# Tuning an antibody Fv against a DUF1090 family protein, one replacement at a time

The target is a DUF1090 family protein from Pseudomonas, and the sequence used may be one domain of it.

Target sequence: MKRTALFFAAAVLASPAFAADDLCTVKMQQLDDNTNAMETLGSPLKEQVEEHKMMAEKARSAGNSEDCATHATKALELLMKTDSQVN

Starting antibody, VH and VL, each numbered sequentially from its first residue: VH: DVQLQESGPGLVKPSQSLSLTCSVTGYSITGRAYWSWIRQFPGNKLEWMGYISYSGETKFNPSLKSRFSITRDTSKNQFFLKLNSVTTEDTATYYCTRMSHVMLPMDFWGQGTSVTVSS VL: DIQLTQTTSSLSASLGDRVTISCRASQDIKYRLNWYQQKPDGTVKLLIYYVSTLQSGVPSRFTASGSGRDYSLAISNLEQEDIATYFCQQFNGKPLTFGGGTKLEIK

Everything said here about structure and binding was computed by a model; none of it was measured at the bench.

## VH Y34->S, VH V102->N, VH F108->Y and VL Q55->S

Predicted binding was essentially unchanged by this four-part variant, so the starting design remained the baseline. Only V102, in CDR-H3, had touched the target, packing on N34, L79 and M80. N102 kept N34, now with a hydrogen bond as well as packing, but lost L79 and M80. S100 also lost its hydrogen bond to D83, and M103 its contacts with Q30 and N34. The polar gain at N34 may have offset the lost packing, though four replacements together can't show that.

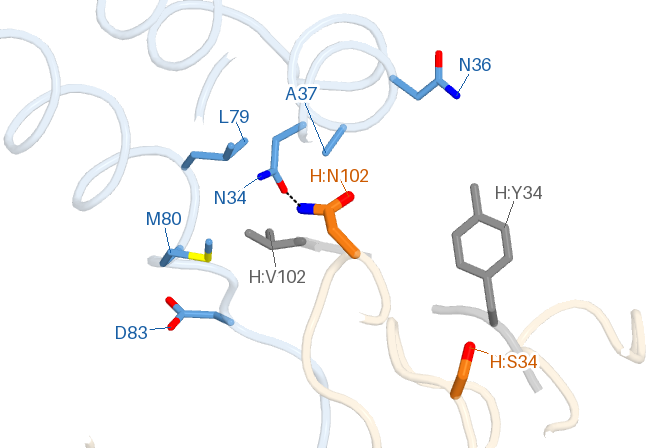
VH V102->N and Y34->S in close-up, with the old side chains in gray, the new ones in orange and target residues N34, N36, A37, L79, M80 and D83 in blue. Throughout, dashed lines are the polar contacts of just the one model drawn; the description keeps to bonds found in a majority of the models.

## VH M103->I

This single replacement in CDR-H3 left predicted binding about where it was, and the baseline stayed put. M103 had packed on Q30 and M80, with its backbone hydrogen bonded to N34. I103 kept the packing but not the backbone bond, while the backbone of neighboring V102 picked up a bond to N34. Isoleucine is also hydrophobic and similar in size, which probably explains why the packing survived.

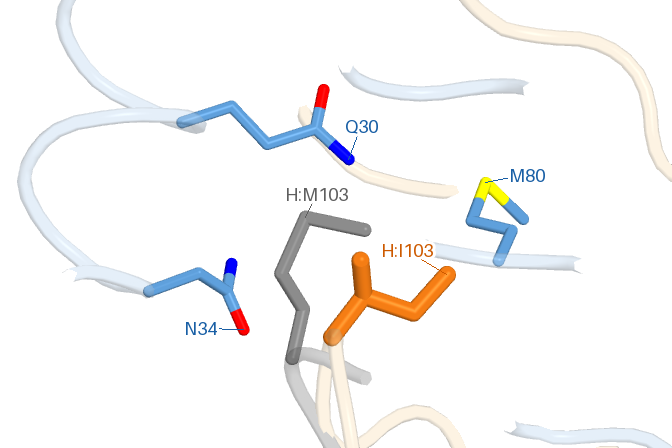
VH M103->I in close-up, with the old binder laid onto the new pose and target residues Q30, N34 and M80 shown.

## VH V102->H, VH M103->Y, VL Y31->S and VL R32->H

The calculation strongly disfavored this variant, and it was dropped. In the baseline, V102 and M103 packed around N34, Q30 and M80, while in CDR-L1 Y31 packed on V26 and R32 formed a salt bridge with D33. With all four replaced, the model could no longer place the antibody reliably, so there are no new contacts to interpret. Nor can the blame be divided among the four from this result alone.

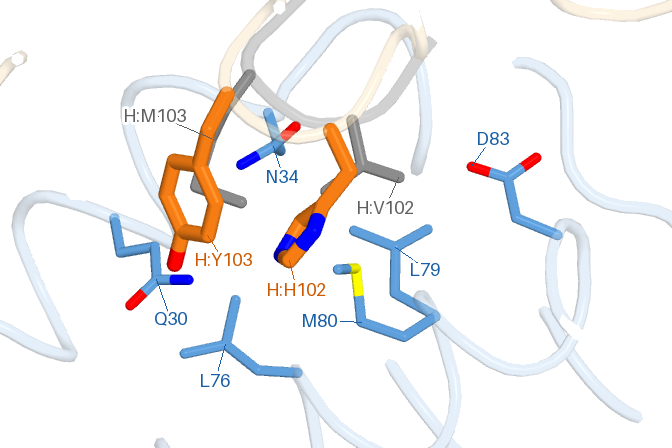
VH V102->H and M103->Y in close-up, with the variant laid onto the earlier design's pose and target residues Q30, N34, L76, L79, M80 and D83 shown.

## VL Y31->D

On its own, this replacement was predicted to bind far worse, and the baseline was kept. Y31 sits in CDR-L1, where its aromatic ring packed on V26 of the target. Aspartate is small and charged, so it likely could not replace that hydrophobic contact. The model lost its grip on the binding pose altogether, which here can be traced to one side chain.

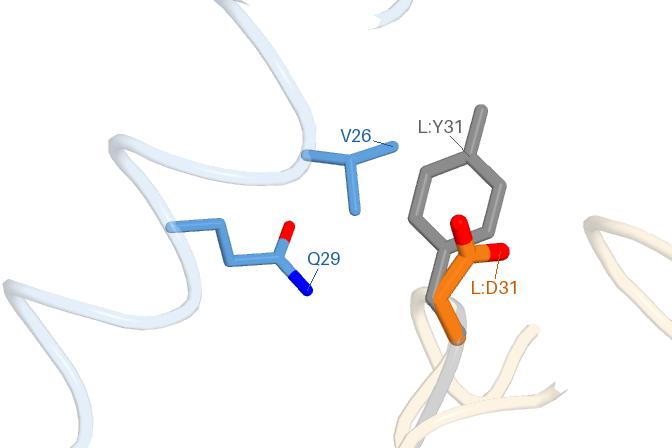
VL Y31->D in close-up, with the variant laid onto the earlier design's pose and target residues V26 and Q29 shown.

## VH F108->V and VL R32->L

This pair was predicted to impair binding severely, and neither replacement was carried forward. F108, in CDR-H3, had no steady contact with the target. R32, in CDR-L1, had a salt bridge with D33, which an uncharged leucine cannot form. That makes the loss of R32 the likelier cause, but the pair doesn't separate the two effects, and the variant gave no dependable pose to inspect.

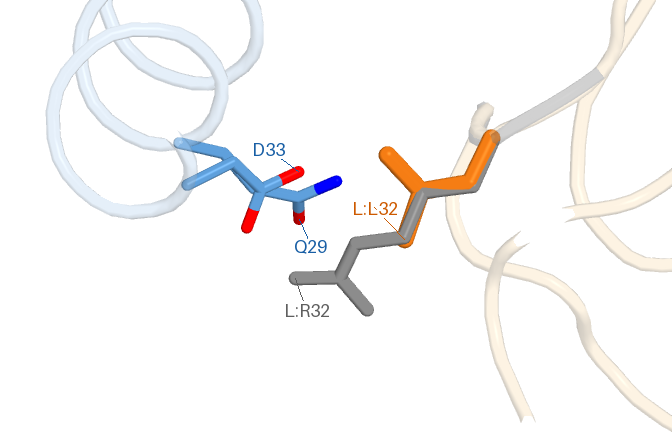
VL R32->L in close-up, with the variant laid onto the earlier design's pose and target residues Q29 and D33 shown.

## VL R32->S

Predicted binding was sharply reduced again, this time with nothing else altered, so the baseline stood. Serine is polar but short and uncharged, and it cannot make the salt bridge that R32 made with D33. The complex again lost a trustworthy pose. The natural inference is that this spot needs positive charge, not just polarity.

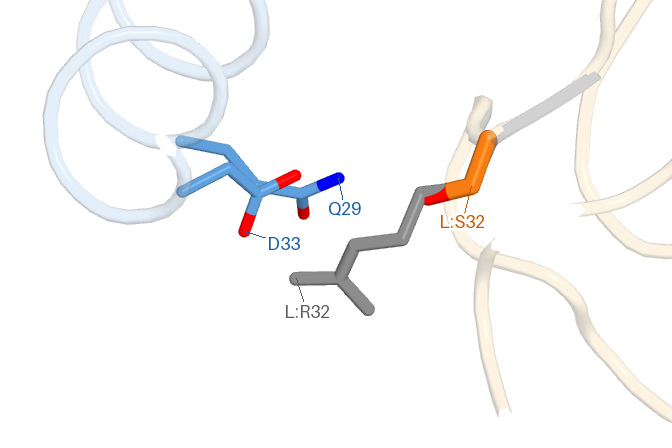
VL R32->S in close-up, with the variant laid onto the earlier design's pose and target residues Q29 and D33 shown.

## VH R32->G and VH A33->G

This variant ranked level with the baseline, which was retained. Mind the chain: this is R32 of VH, in CDR-H1, not the VL arginine above. It had hydrogen bonded to T40, and G32 has no side chain to do so; A33 had no steady contact before or after. Elsewhere, VH R98 gained a salt bridge with D83, which may have made up for the loss.

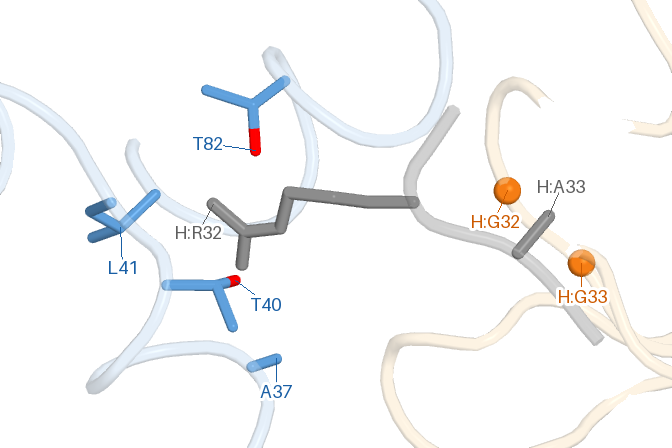
VH R32->G and A33->G in close-up, with target residues A37, T40, L41 and T82 shown.

## VL S52->N

The calculation favored this replacement, and N52 became part of the new baseline. S52, in CDR-L2, had made no steady contact; N52 reached L23, but only lightly. Over on VH, Y27 lost its packing on V86. Asparagine's larger side chain may help it reach the target, yet so faint a contact doesn't really account for the gain.

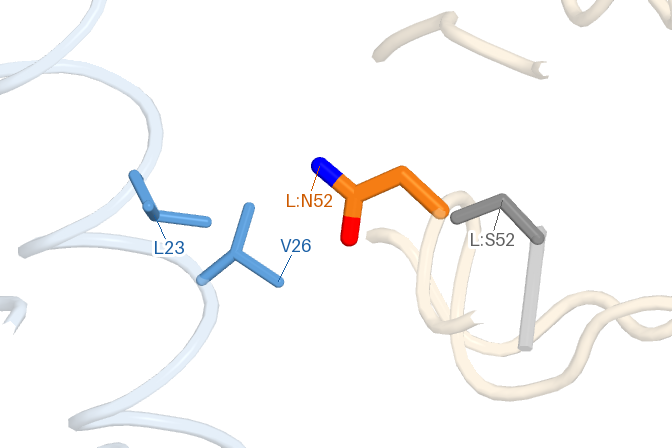
VL S52->N in close-up, with target residues L23 and V26 shown.

## VH G26->L

Predicted binding was no different with leucine here, and G26 stayed in the baseline. This CDR-H1 residue had only grazed Q85 and V86, and L26 made no steady contact at all. Adding a hydrophobic side chain evidently gave it nothing to pack against in the model.

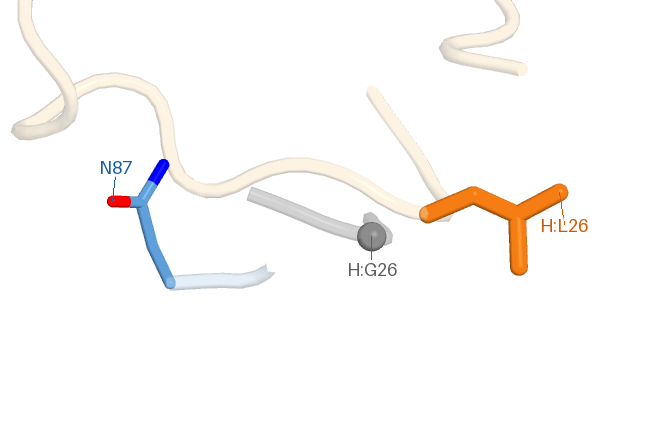
VH G26->L in close-up, with target residue N87 shown.

## VH S100->G, VL Y31->D, VL V51->P and VL N52->L

This variant ranked far worse, and the baseline was unchanged. S100 had hydrogen bonded to D83 and Y31 had packed on V26, while V51 and N52 made only light contact with V26 and L23. The new pose could not be trusted. Y31->D had already been enough to cause such a loss alone, so the other three replacements can't be judged from this result.

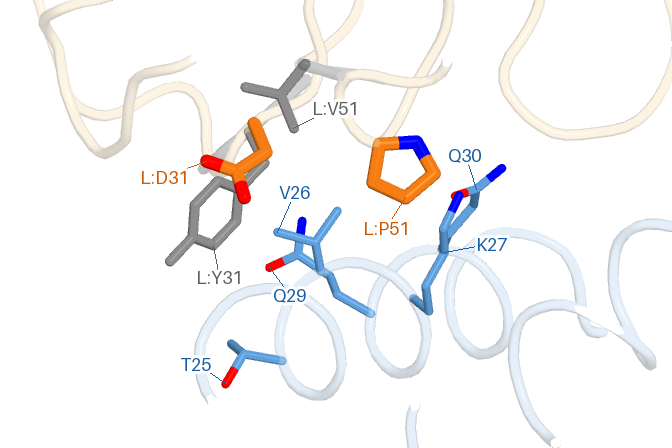
VL Y31->D and V51->P in close-up, with the variant laid onto the earlier design's pose and target residues T25, V26, K27, Q29 and Q30 shown.

## VH M99->R, VH S100->H, VH H101->Q and VH P105->A

These four CDR-H3 replacements together were predicted to improve binding, and all were carried into the baseline. H100 packed on D83 where S100 had hydrogen bonded to it. Q101 touched N34, A37 and D83 only lightly, whereas H101 had packed on A37 and T82 and hydrogen bonded to T82 and D83. Positions 99 and 105 had no steady contact either way. D107 no longer sat close to the like-charged D83, a plausible source of relief, but several contacts were also lost and the gain can't be pinned on any one replacement.

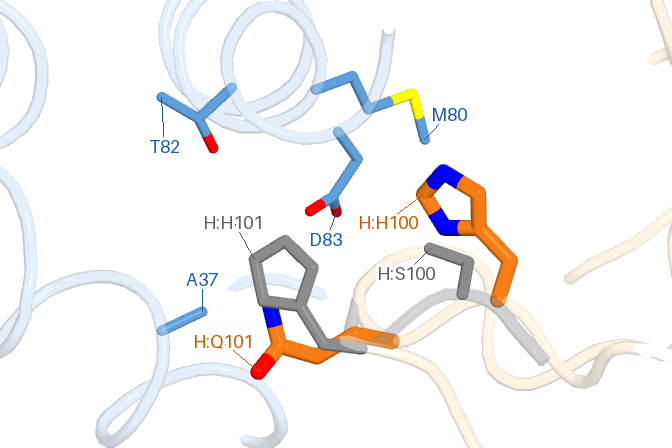
VH S100->H and H101->Q in close-up, with target residues A37, M80, T82 and D83 shown.

## VH R32->T and VL F91->N

Predicted binding held steady, and the baseline kept both original residues. R32 had come to touch T40 and D83 only lightly, and F91, in CDR-L3, did much the same with D33. T32 and N91 made no steady contact. The pose shifted, with M103 gaining packing on M80 and VL Y31 on Q29, which may have balanced these small losses.

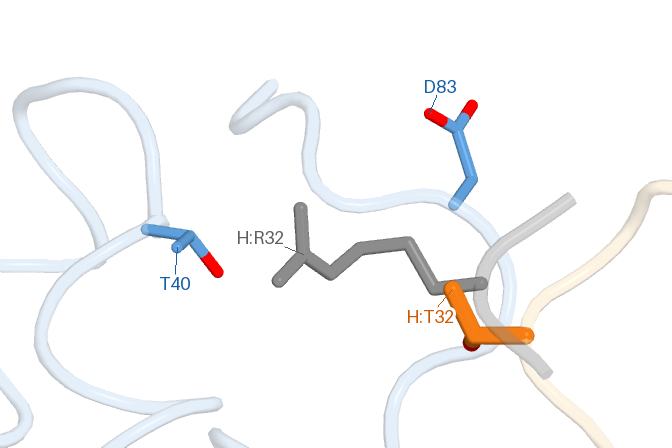
VH R32->T in close-up, with target residues T40 and D83 shown.

## VH Q101->H and VL Y50->L

This pair was predicted to bind far worse and was set aside. H101 regained a hydrogen bond to D83. In CDR-L2, however, Y50 had packed on V26, Q29 and Q30 and hydrogen bonded to D33; L50 kept only the packing on V26 and Q30. Leucine has no polar group to bond D33, so Y50->L is the likelier culprit, though the two replacements were never separated. The pose also shifted, and VL Y49 lost its packing on M80.

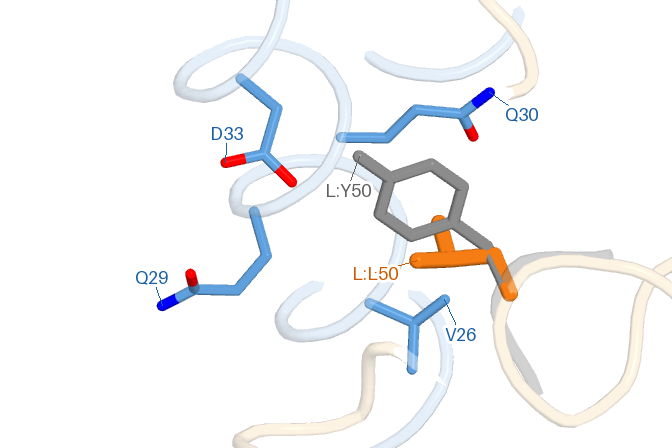
VL Y50->L in close-up, with target residues V26, Q29, Q30 and D33 shown.

## VH Y27->W and VL R32->E

Predicted binding was reduced, and the baseline stayed as it was. W27, in CDR-H1, packed on D83 and S84, more contact than Y27's light touch on D83 and N87. In VL, E32 hydrogen bonded to Q29 but put a negative charge near D33, where R32 had formed a salt bridge. Charge repulsion is the probable reason for the loss, although W27 can't be cleared outright.

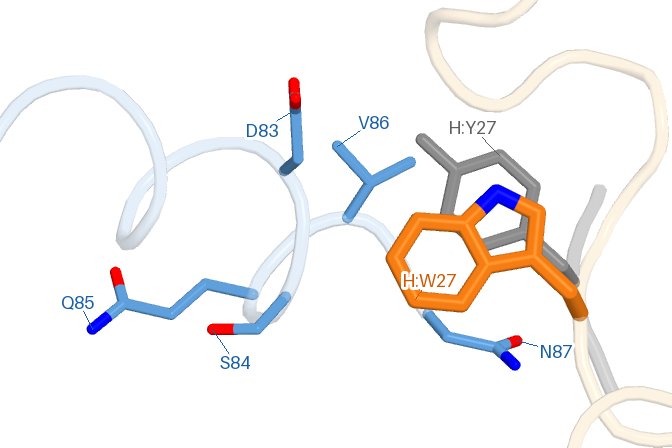
VH Y27->W in close-up, with target residues D83, S84, Q85, V86 and N87 shown.

## VH S28->P

Proline at this CDR-H1 position made no real difference to predicted binding, so S28 remained. Neither residue had a steady contact with the target, which fits the flat result.

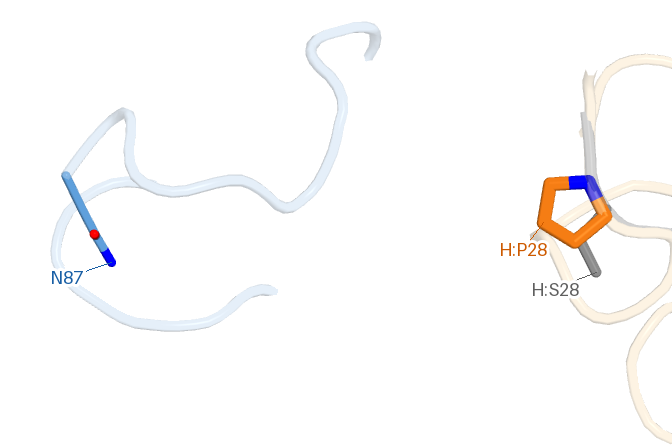
VH S28->P in close-up, with target residue N87 shown.

## VH R32->K

Swapping one positive side chain for another ranked about even, and R32 was kept. K32 hydrogen bonded to T40, where R32 had only brushed T40 and D83. M103 also gained packing on M80, and VL Y50 on D33. Even so, these extra contacts brought no predicted benefit, and they don't explain why.

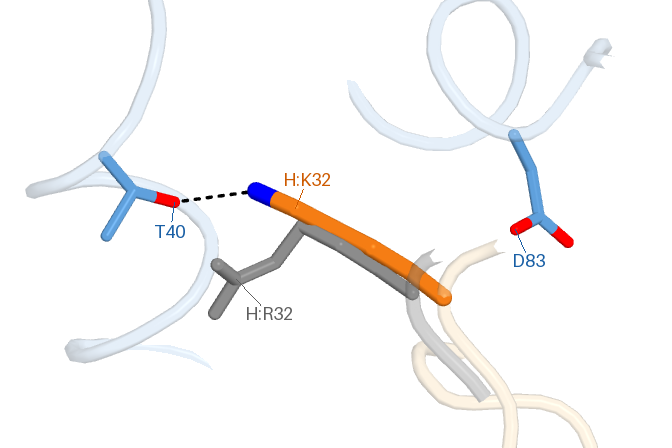
VH R32->K in close-up, with target residues T40 and D83 shown.

## VH Y27->R, VL R32->M, VL Y49->W and VL Y50->N

This combination was disfavored by a wide margin, and the baseline held. It removed the R32 salt bridge with D33 and replaced Y50, which packed on V26, Q29 and Q30 and hydrogen bonded to D33. Y49, a framework residue, had packed on M80. No reliable pose came out. Losing the positive charge at VL 32 probably contributed, but the result says little about W49 or R27.

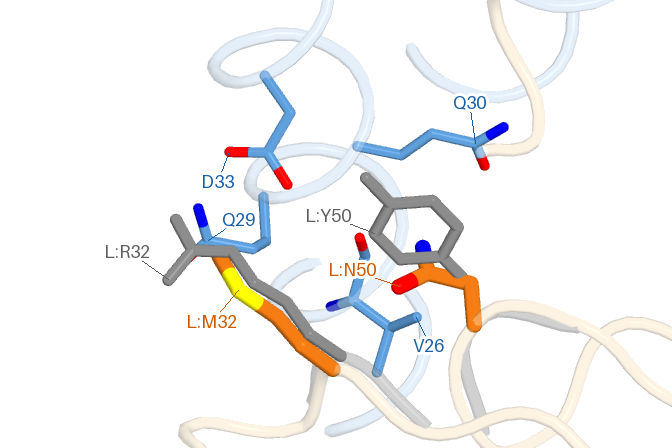
VL R32->M and Y50->N in close-up, with the variant laid onto the earlier design's pose and target residues V26, Q29, Q30 and D33 shown.

## VH L104->I and VL Y49->W

This variant was predicted to bind better, and both replacements entered the baseline. W49 packed on M80 just as Y49 had, and I104 touched D33 as lightly as L104 did. Around them, H100 and M103 gained packing on M80, and the backbone of VL K30 a hydrogen bond to Q29. Tryptophan's larger aromatic surface may suit M80, but the two replacements weren't tested apart.

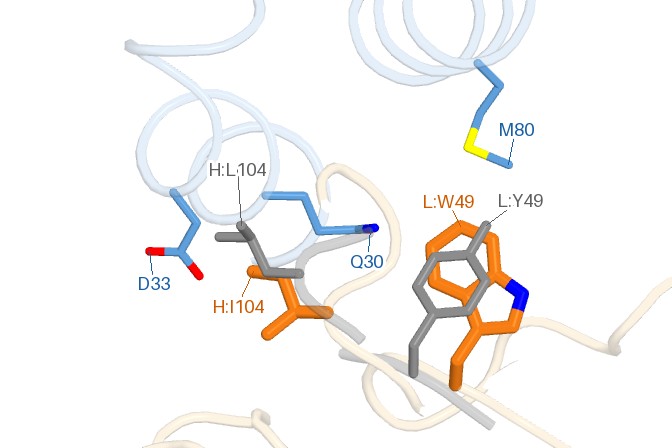
VH L104->I and VL Y49->W in close-up, with target residues Q30, D33 and M80 shown.

## The resulting antibody

That last variant was the best design overall, and it is predicted to bind far better than the starting antibody. It combines VL S52->N and Y49->W with VH M99->R, S100->H, H101->Q, L104->I and P105->A.

Final design, VH and VL: VH: DVQLQESGPGLVKPSQSLSLTCSVTGYSITGRAYWSWIRQFPGNKLEWMGYISYSGETKFNPSLKSRFSITRDTSKNQFFLKLNSVTTEDTATYYCTRRHQVMIAMDFWGQGTSVTVSS VL: DIQLTQTTSSLSASLGDRVTISCRASQDIKYRLNWYQQKPDGTVKLLIWYVNTLQSGVPSRFTASGSGRDYSLAISNLEQEDIATYFCQQFNGKPLTFGGGTKLEIK

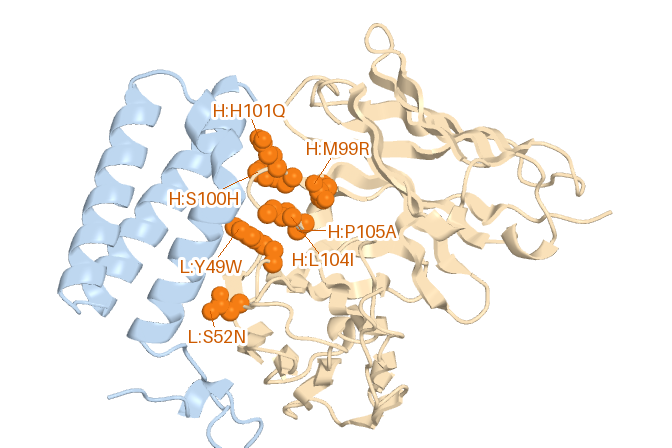
The whole final complex, with the target in pale blue, the binder in pale orange and the side chains that differ from the start as orange spheres.

## What this target wants from a binder

The predictions favor a VL that presents positive charge to D33. R32 does this through a salt bridge, and no variant that replaced it held up; serine failed alone, and glutamate, in a pair, set like charges side by side. Next to it, Y31 should stay aromatic to pack on V26, since aspartate alone was enough to ruin the prediction. Y50 combines packing with hydrogen bonds to Q29 and D33, and both variants that replaced it fared much worse, though always alongside other changes.

M80 favors hydrophobic or aromatic neighbors. VH V102 and M103 and VL W49 all pack there in the final model. There is some latitude: isoleucine was tolerated at 103, and asparagine at 102 within a group. Histidine at VH 100 packs on M80 and D83 and hydrogen bonds to D83, but its benefit was only seen in company. N52 in VL is the one improvement isolated to a single residue, and in the final model it packs on F18.

CDR-H1 looks far more forgiving. Glycine, threonine and lysine at VH 32 changed little, as did G26->L and S28->P, so the predictions give little reason to spend effort there. Above all, avoid removing the positive charge at VL 32 or putting a negative one at VL 31 or 32.